A glutamate on a helix of Immunity protein 51, from Chryseobacterium, sits among several residues of a single antibody loop. That protein is the target, and the binder is an antibody Fv. All structures and outcomes here are model predictions, untested by experiment.

Target: MEYNFNELLLPDDIFEIVQEEGFWETDEYAPFFIEINFVKGDTEEGDFLFSVQFDPGSSEFEQSNIFISSRGYEQNGYGWAEFLATELQRCSPQTFESLEFDPEAETCSIATVSKDAFHIMLECLQNIFRNIRISQN

Starting binder: VH: EVQLVESGGGLVQPGGSLRLSCAASGFTLSAHHMHWVRQAPGKGLEWVSAINPNFGGKYYADSVKGRFTISRDNSKNTLYLQMNSLRAEDTAVYYCARVEIGDVLFPWGLDVWGQGTLVTVSS VL: DIQMTQSPSSLSASVGDRVTITCQASQDLFPVVNWYQQKPGKAPKLLIYDTDILHTGVPSRFSGSGSGTDFTFTISSLQPEDIATYYCQQIYDMKWTFGQGTKVEIK

A model of the two together, with the target as the first chain:
């Protein structure tokens, strides 16, 4: 499973779109779902929440599920959240401090109000999944 | 310099309760996957319980599920095992152990162990 | 549940001998197999993780190998300080399973 988040391109008018519609989303990086939501109020980073979500139960994650299970993690949203939190702390501690995890049994979701942190987090995810694939060969 | 020290073991009657402590020094306990492993006298190692660092997921061997509770106090850098409804077969040395996170890509293996604390369940 | 079966249960060998211990998983569910040494009266010590990687400070006479369900731990030249019980261990889906142990003694 290989992913290229390095060239995630947001529409030029993304902030107008999100302010008017309340959100913007793409499935171009399936099985990952990327969404930007309007967030009212008090953040110094701005009025937007950047998120990535996936469903570990989908067939695209079968081999990756076997991997994290062999490292002692559940093959569900809770196990993936714990595994990814551990690895994202290793990849970029500063970025990790800005991340919010919202795991459920069927999904793993990671969000931040910082556009820059979101791009760094996605680069970390790309490297994490590449390393999982290499370690299984 | 990295150390784990268990305490709280002792003699207890069947059906009784006991709380084990594991004090960590030289590292931040809440940043690691932490485990309890026990060893009955003259027997092999048996995994008991684990707690995950980030979201506090707690896991138990079937033999102790519903009777034992793993927990931690981050302000005291201490891991606990609350043992209730104790049985003779719970008699063992109880070790706490750490999975290292810092120098490896993916956590695995119990790299630091305490000295153990003996629990004896006997009438 | 996954079970780990070690062979032999005990062995006796001379200083300098090559010692081999095997560990078999009951299922091929992707074994991360670790090896631990426990000397009498002491806590276990991690020797090998991820099947074949030596933990920091572990002498090079220790090695691990294997795949599928069959794993091997080797001491290339047994030393007096290697008297211990050795455990293999597998992890799967938050279950940590130890083998029953292999006691190694000097003749």
């Amino acid at each position: 499973m290989e992913y290229n988040f390095n060239e995630l391109l947001l529409p030029d008018d993304i902030f107008e779109i999100v302010q008017e519609e309340g959100f913007w989303e793409t499935d171009e990086y399936a099985p990952f779902f990327i969404e930007i939501n309007f967030v009212k109020g008090d953040t110094e980073e701005g009025d937007f929440l950047f998120s990535v979500q996936f469903d570990p139960g989908s067939s695209e994650f079968e081999q990756s599920n076997i991997f994290i299970s062999s490292r002692g993690y559940e093959q569900n949203g809770y196990g993936w959240a714990e595994f990814l939190a551990t690895e994202l702390q290793r990849c970029s501690p500063q970025t990790f401090e800005s991340l919010e995890f919202d795991p459920e049994a069927e999904t793993c979701s990671i969000a931040t109000v910082s556009k820059d942190a979101f791009h760094i987090m996605l680069e970390c995810l790309q490297n994490i999944f590449r390393n999982i694939r290499i370690s299984q060969n | 310099e990295v150390q784990l020290v268990e305490s709280g073991g002792g003699l207890v009657q069947p059906g009784g309760s006991l709380r084990l402590s594991c004090a960590a020094s030289g590292f931040t306990l809440s940043a690691h996957h932490m485990h309890w492993v026990r060893q009955a006298p003259g027997k092999g190692l048996e995994w008991v319980s684990a707690i995950n660092p980030n979201f506090g997921g707690k896991y138990y061997a079937d033999s102790v599920k519903g009777r034992f509770t793993i927990s931690r106090d981050n302000s005291k850098n201490t891991l606990y095992l609350q043992m209730n409804s104790l049985r003779a077969e719970d008699t063992a040395v109880y070790y706490c152990a750490r999975v290292e996170i810092g120098d490896v890509l993916f956590p695995w293996g119990l790299d630091v162990w305490g000295q153990g604390t003996l629990v004896t369940v006997s009438s | 549940d996954i079970q780990m079966t070690q062979s032999p249960s005990s062995l006796s060998a001379s200083v300098g001998d090559r010692v081999t211990i095997t560990c078999q998983a009951s299922q091929d569910l992707f074994p991360v197999v670790n090896w631990y040494q426990q000397k009498p009266g002491k806590a276990p010590k991690l020797l090998i993780y991820d099947t074949d990687i030596l933990h920091t400070g572990v002498p090079s006479r220790f090695s691990g190998s294997g795949s599928g369900t069959d794993f091997t731990f080797t001491i290339s030249s047994l030393q007096p300080e290697d008297i211990a019980t050795y455990y293999c261990q597998q992890i799967y889906d938050m279950k940590w399973t130890f083998g029953q142990g292999t006691k190694v003694e000097i003749k």

Numbering is sequential along each chain. Binder residues are marked VH or VL; unmarked ones, like that glutamate, E82, belong to the target. Each trial mutates the current lead, initially the starting binder.

## Trial 1

Q: Does VH F106Y + VL I91S damage the interface?

A: Yes, predicted binding suffers badly. In the current lead, VH F106 in CDR-H3 nestles against F67, F83, E87, N131 and I132, while VL I91 in CDR-L3 touches S70. The variant cannot be placed reliably. Burying new hydroxyls may be costly, but neither mutation can be blamed individually.

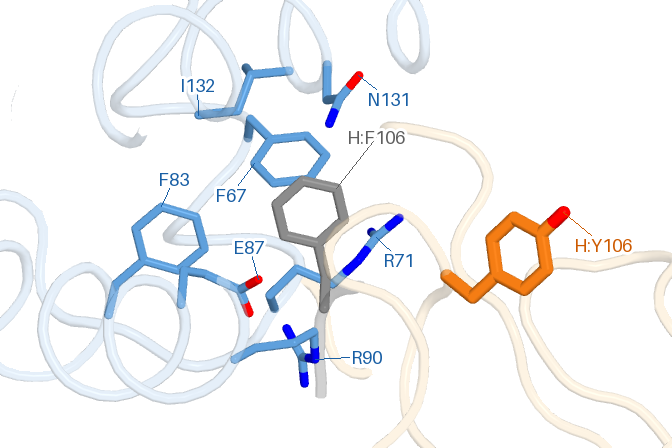
VH F106Y overlaid on the earlier pose, with the old side chain gray, the new one orange and target residues, including F67, F83 and I132, blue. Throughout, dashed lines are the polar contacts of just the one model drawn; only those that persist from model to model count as bonds in the text.

## Trial 2

Q: What's the binding outcome of VH D103P?

A: A large predicted reduction. This CDR-H3 aspartate has no stable target contact, and the variant's placement is uncertain, so contacts offer no explanation. Proline may distort the loop.

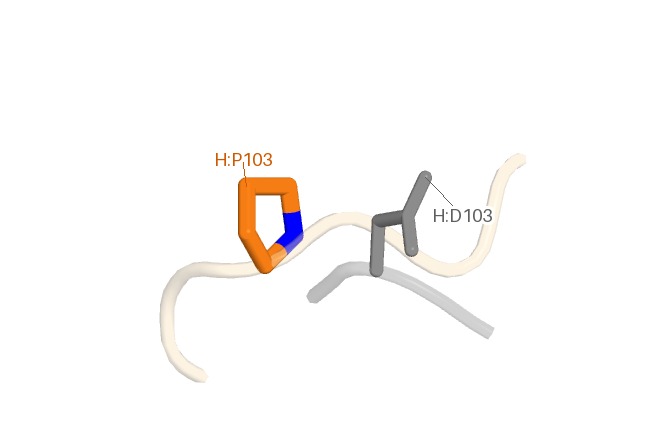
VH D103P overlaid on the earlier pose, with no target residue close enough to draw.

## Trial 3

Q: How does VL D50Y stack up against the current lead?

A: Far behind in predicted binding. VL D50 in CDR-L2 forms a salt bridge with R71. A bulky, neutral tyrosine cannot pair charges, which may explain why no dependable pose emerges.

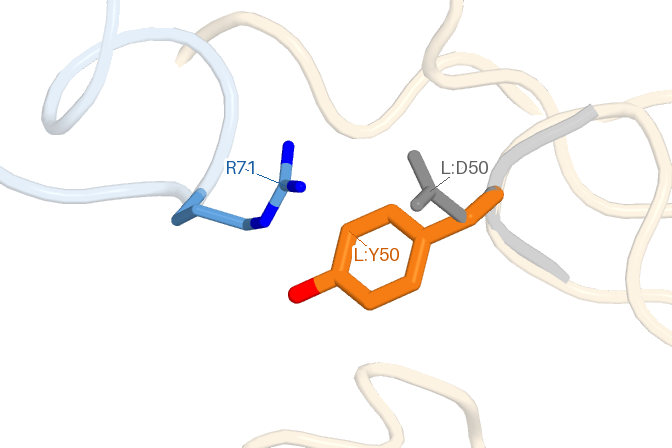
VL D50Y overlaid on the earlier pose beside R71.

## Trial 4

Q: Does VH F55N make this binder stickier?

A: No, it is modelled as much less sticky. VH F55 in CDR-H2 lies against A81, E82, A85 and F101. Small, polar asparagine probably covers this largely nonpolar patch poorly, and the variant has no clear binding position.

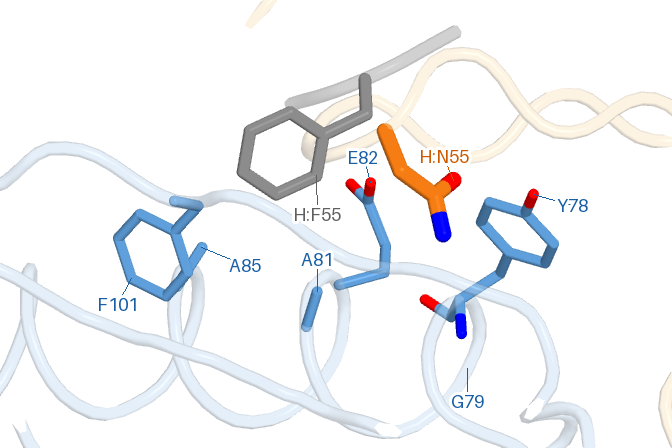
VH F55N overlaid on the earlier pose near A81, E82, A85 and F101.

## Trial 5

Q: If VH N52H were made, would binding suffer?

A: Yes, it is expected to suffer greatly. VH N52 in CDR-H2 rests against E82. Histidine's rigid ring may fit badly there, though the variant's pose is too uncertain to tell.

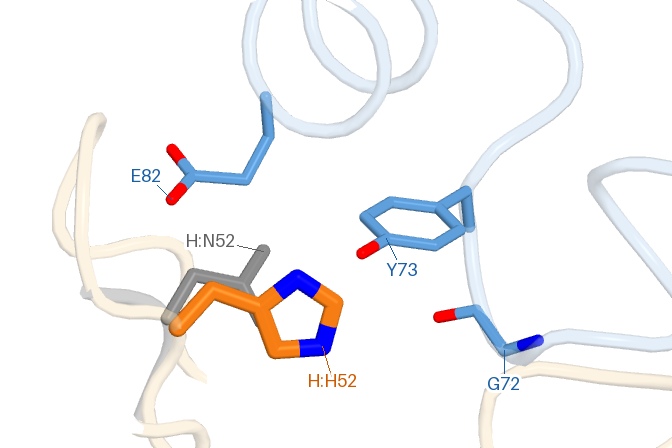
VH N52H overlaid on the earlier pose near G72, Y73 and E82.

## Trial 6

Q: Does VH Y59W harm the interface?

A: Yes, computed binding falls sharply. VH Y59 in CDR-H2 touches and hydrogen-bonds to E74. Tryptophan yields no trustworthy pose, perhaps because it adds bulk and lacks tyrosine's hydroxyl.

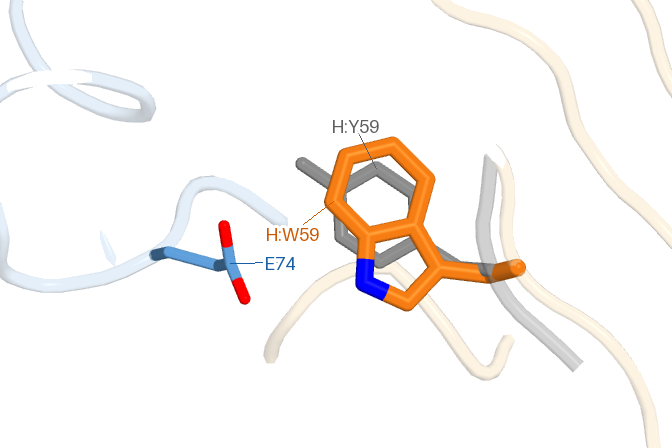
VH Y59W beside E74.

## Trial 7

Q: What does VH N54D do to binding?

A: It brings a steep predicted drop. VH N54 in CDR-H2 hydrogen-bonds to E82, T86 and Q89. Aspartate replaces a hydrogen-bond donor with negative charge, plausibly repelling E82, and the complex can no longer be modelled with confidence.

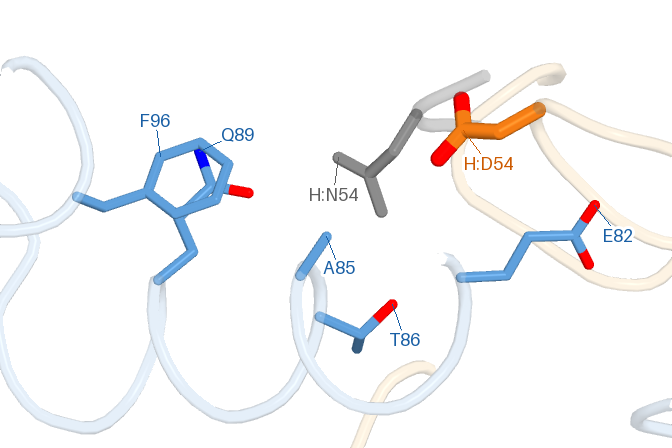
VH N54D near E82, A85, T86 and Q89.

## Trial 8

Q: How does VH N52Q compare with the current lead?

A: Ahead in predicted binding, so it becomes the current lead. Glutamine still rests against E82, and nearby VH N54 gains a hydrogen bond to the E82 backbone. A longer, flexible amide may settle the loop where histidine's ring cannot.

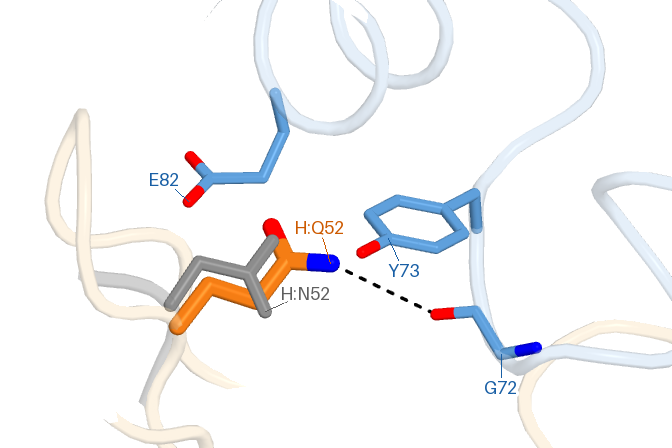
VH N52Q near G72, Y73 and E82.

## Trial 9

Q: Does VH D103E make the binder stickier?

A: No, it is predicted to be about equally sticky and is not kept. Aspartate now grazes R90, whereas glutamate makes no lasting contact. VH F106 gains packing against F83, E87 and N131, but hydrogen bonds from VH N54 to the E82 backbone and from the VH G102 backbone to R90 disappear. These changes may cancel out.

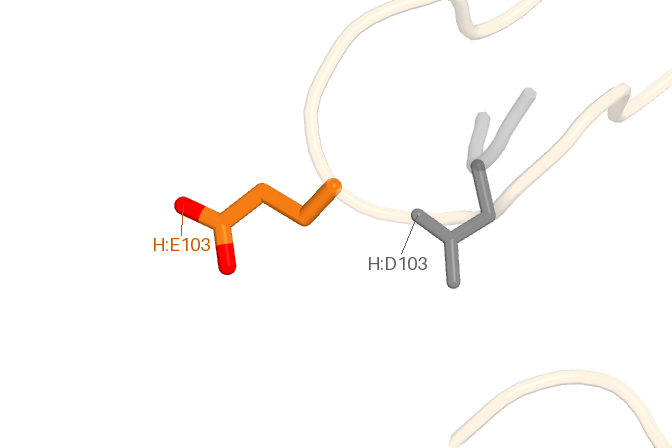
VH D103E, with the old binder overlaid on the new pose and no target residue close enough to draw.

## Trial 10

Q: If VH G57F + VL D93N were made, would binding suffer?

A: No, predicted binding improves, and both mutations join the current lead. Where glycine has no persistent contact, VH F57 reaches Y78 and P103, and VH F55 also picks up P103. In CDR-L3, VL D93 only brushes S69, while asparagine hydrogen-bonds to it and touches E74. Added aromatic packing, removing negative charge near E74, or both could be responsible.

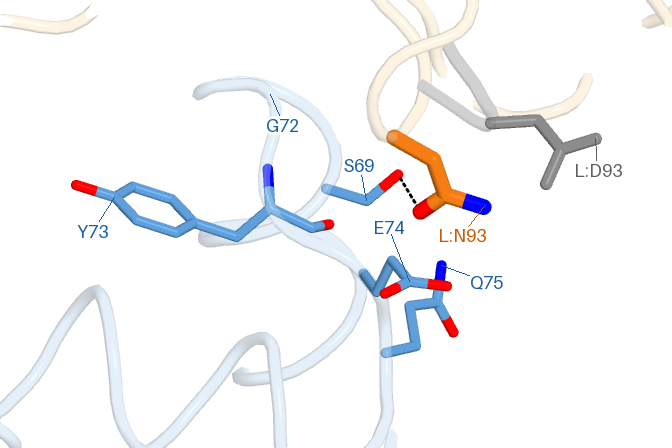
VL D93N near S69, E74 and Q75.

## Trial 11

Q: Does VL F30Y + VL N93P damage the interface?

A: Yes, modelled binding weakens. In CDR-L1, VL Y30 firms up phenylalanine's glancing contacts with I66 and S70. However, VL P93 touches S69 without asparagine's hydrogen bonds or E74 contact, and VH F55 loses P103. Proline's missing backbone NH may matter, though its effect is not isolated.

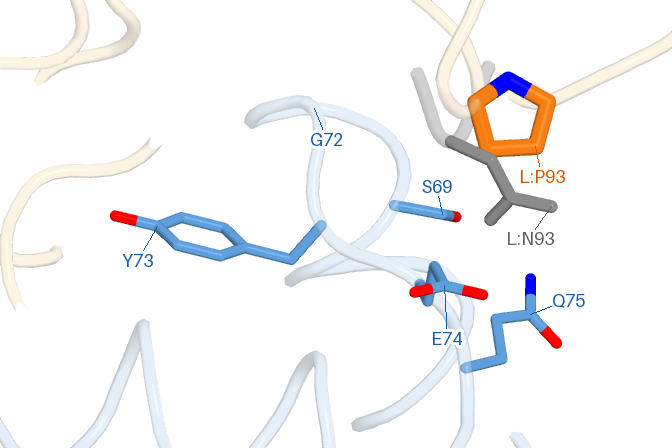
VL N93P near S69, E74 and Q75.

## Trial 12

Q: What's the binding outcome of VH P107W + VL N93Y?

A: A large computed reduction. VH P107 in CDR-H3 skims R71; tryptophan finds no steady partner. VH V104 loses F67 and N131, while VH F106 gains F67. VL Y93 lies against S69 and Q75, retaining only the backbone-to-backbone hydrogen bond with S69. A rearranged CDR-H3 is a plausible cause, but tyrosine may contribute.

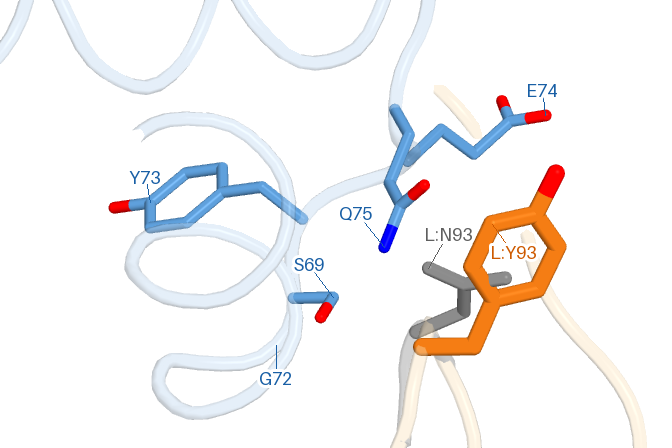
VL N93Y near S69, E74 and Q75.

## Trial 13

Q: How does VH F55K stack up against the current lead?

A: Far behind in predicted binding, with no reliable pose. Phenylalanine covers A81, E82, A85, F101 and P103. Lysine could in principle pair with E82, yet it fares as asparagine does, suggesting that this patch needs nonpolar bulk.

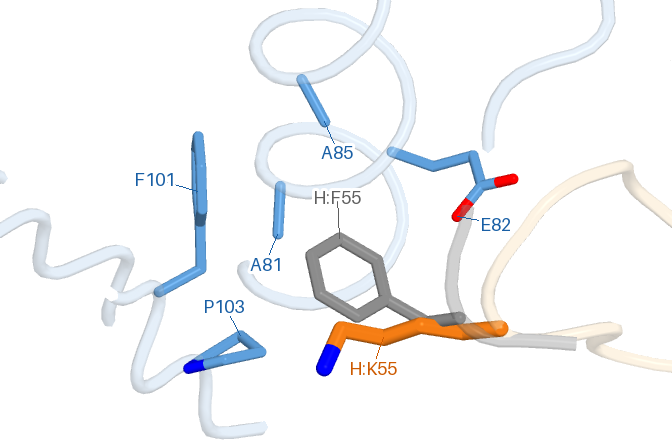
VH F55K near A81, E82, A85, F101 and P103.

## Trial 14

Q: Does VL F30M + VL N93K make the binder stickier?

A: No, it is modelled as about equally sticky, so the current lead stays. VL M30 contacts S70, which phenylalanine only grazes. VL K93 keeps the backbone-to-backbone bond with S69 and lies along E74 and Q75, while VH Y59 loses its hydrogen bond to E74. Positive charge near E74 might offset lost bonding.

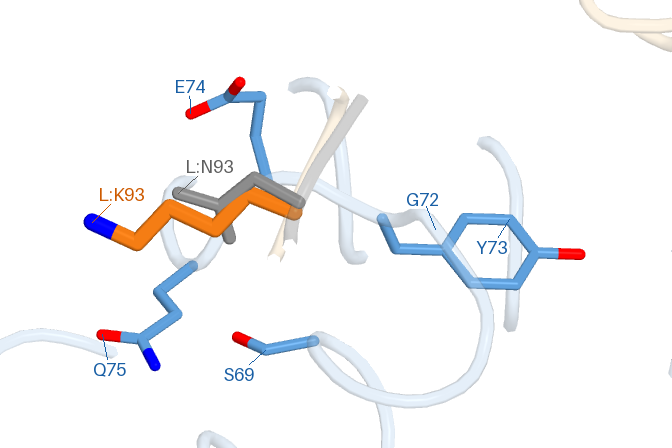
VL N93K near S69, E74 and Q75.

## Trial 15

Q: If VL M94A were made, would binding suffer?

A: No, it is expected to improve, and the mutation is kept. In CDR-L3, methionine touches G72, whereas alanine touches E74. The smaller side chain may let the loop sit more comfortably, even though VL N93 loses its backbone-to-backbone bond with S69.

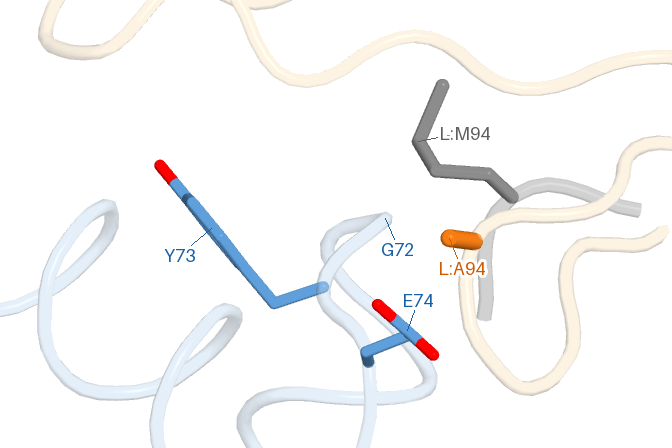
VL M94A near G72, Y73 and E74.

## The final design

The best design carries VH N52Q + VH G57F + VL D93N + VL M94A. It is predicted to bind far better than the start, with a confidently modelled interface.

Final binder: VH: EVQLVESGGGLVQPGGSLRLSCAASGFTLSAHHMHWVRQAPGKGLEWVSAIQPNFGFKYYADSVKGRFTISRDNSKNTLYLQMNSLRAEDTAVYYCARVEIGDVLFPWGLDVWGQGTLVTVSS VL: DIQMTQSPSSLSASVGDRVTITCQASQDLFPVVNWYQQKPGKAPKLLIYDTDILHTGVPSRFSGSGSGTDFTFTISSLQPEDIATYYCQQIYNAKWTFGQGTKVEIK

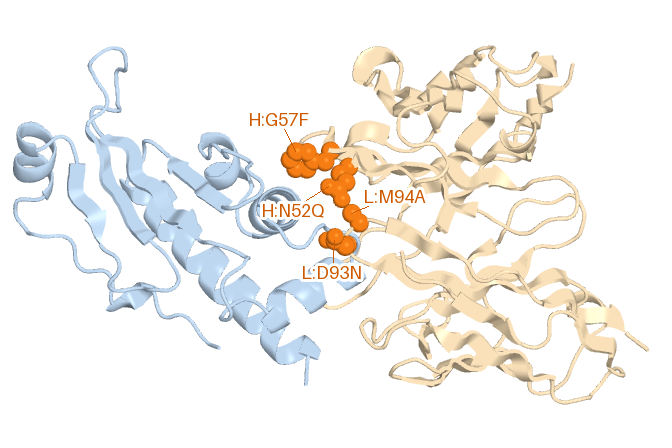
The final complex, with the target pale blue, the binder pale orange and side chains that differ from the start as orange spheres.

## What this target wants

The predictions favor an interface built around CDR-H2. That means neutral amides beside E82 (VH Q52 and VH N54), aromatic rings over Y78, A81, A85, F101 and P103 (VH F55 and VH F57), and VH Y59 bonding to E74. In CDR-L3, they favor small VL A94 beside VL N93, although the benefits of VL N93 and VH F57 are seen only together. CDR-H3 adds contacts with F67, R71, R90 and N131.

They disfavor polar replacements at VH 55, an acid at VH 54, histidine at VH 52 and tryptophan at VH 59. Adding or removing proline in CDR-H3 or CDR-L3 also looks risky. VL D50Y and VH F106Y + VL I91S fare poorly in the starting binder, though those positions are not among the final contacts.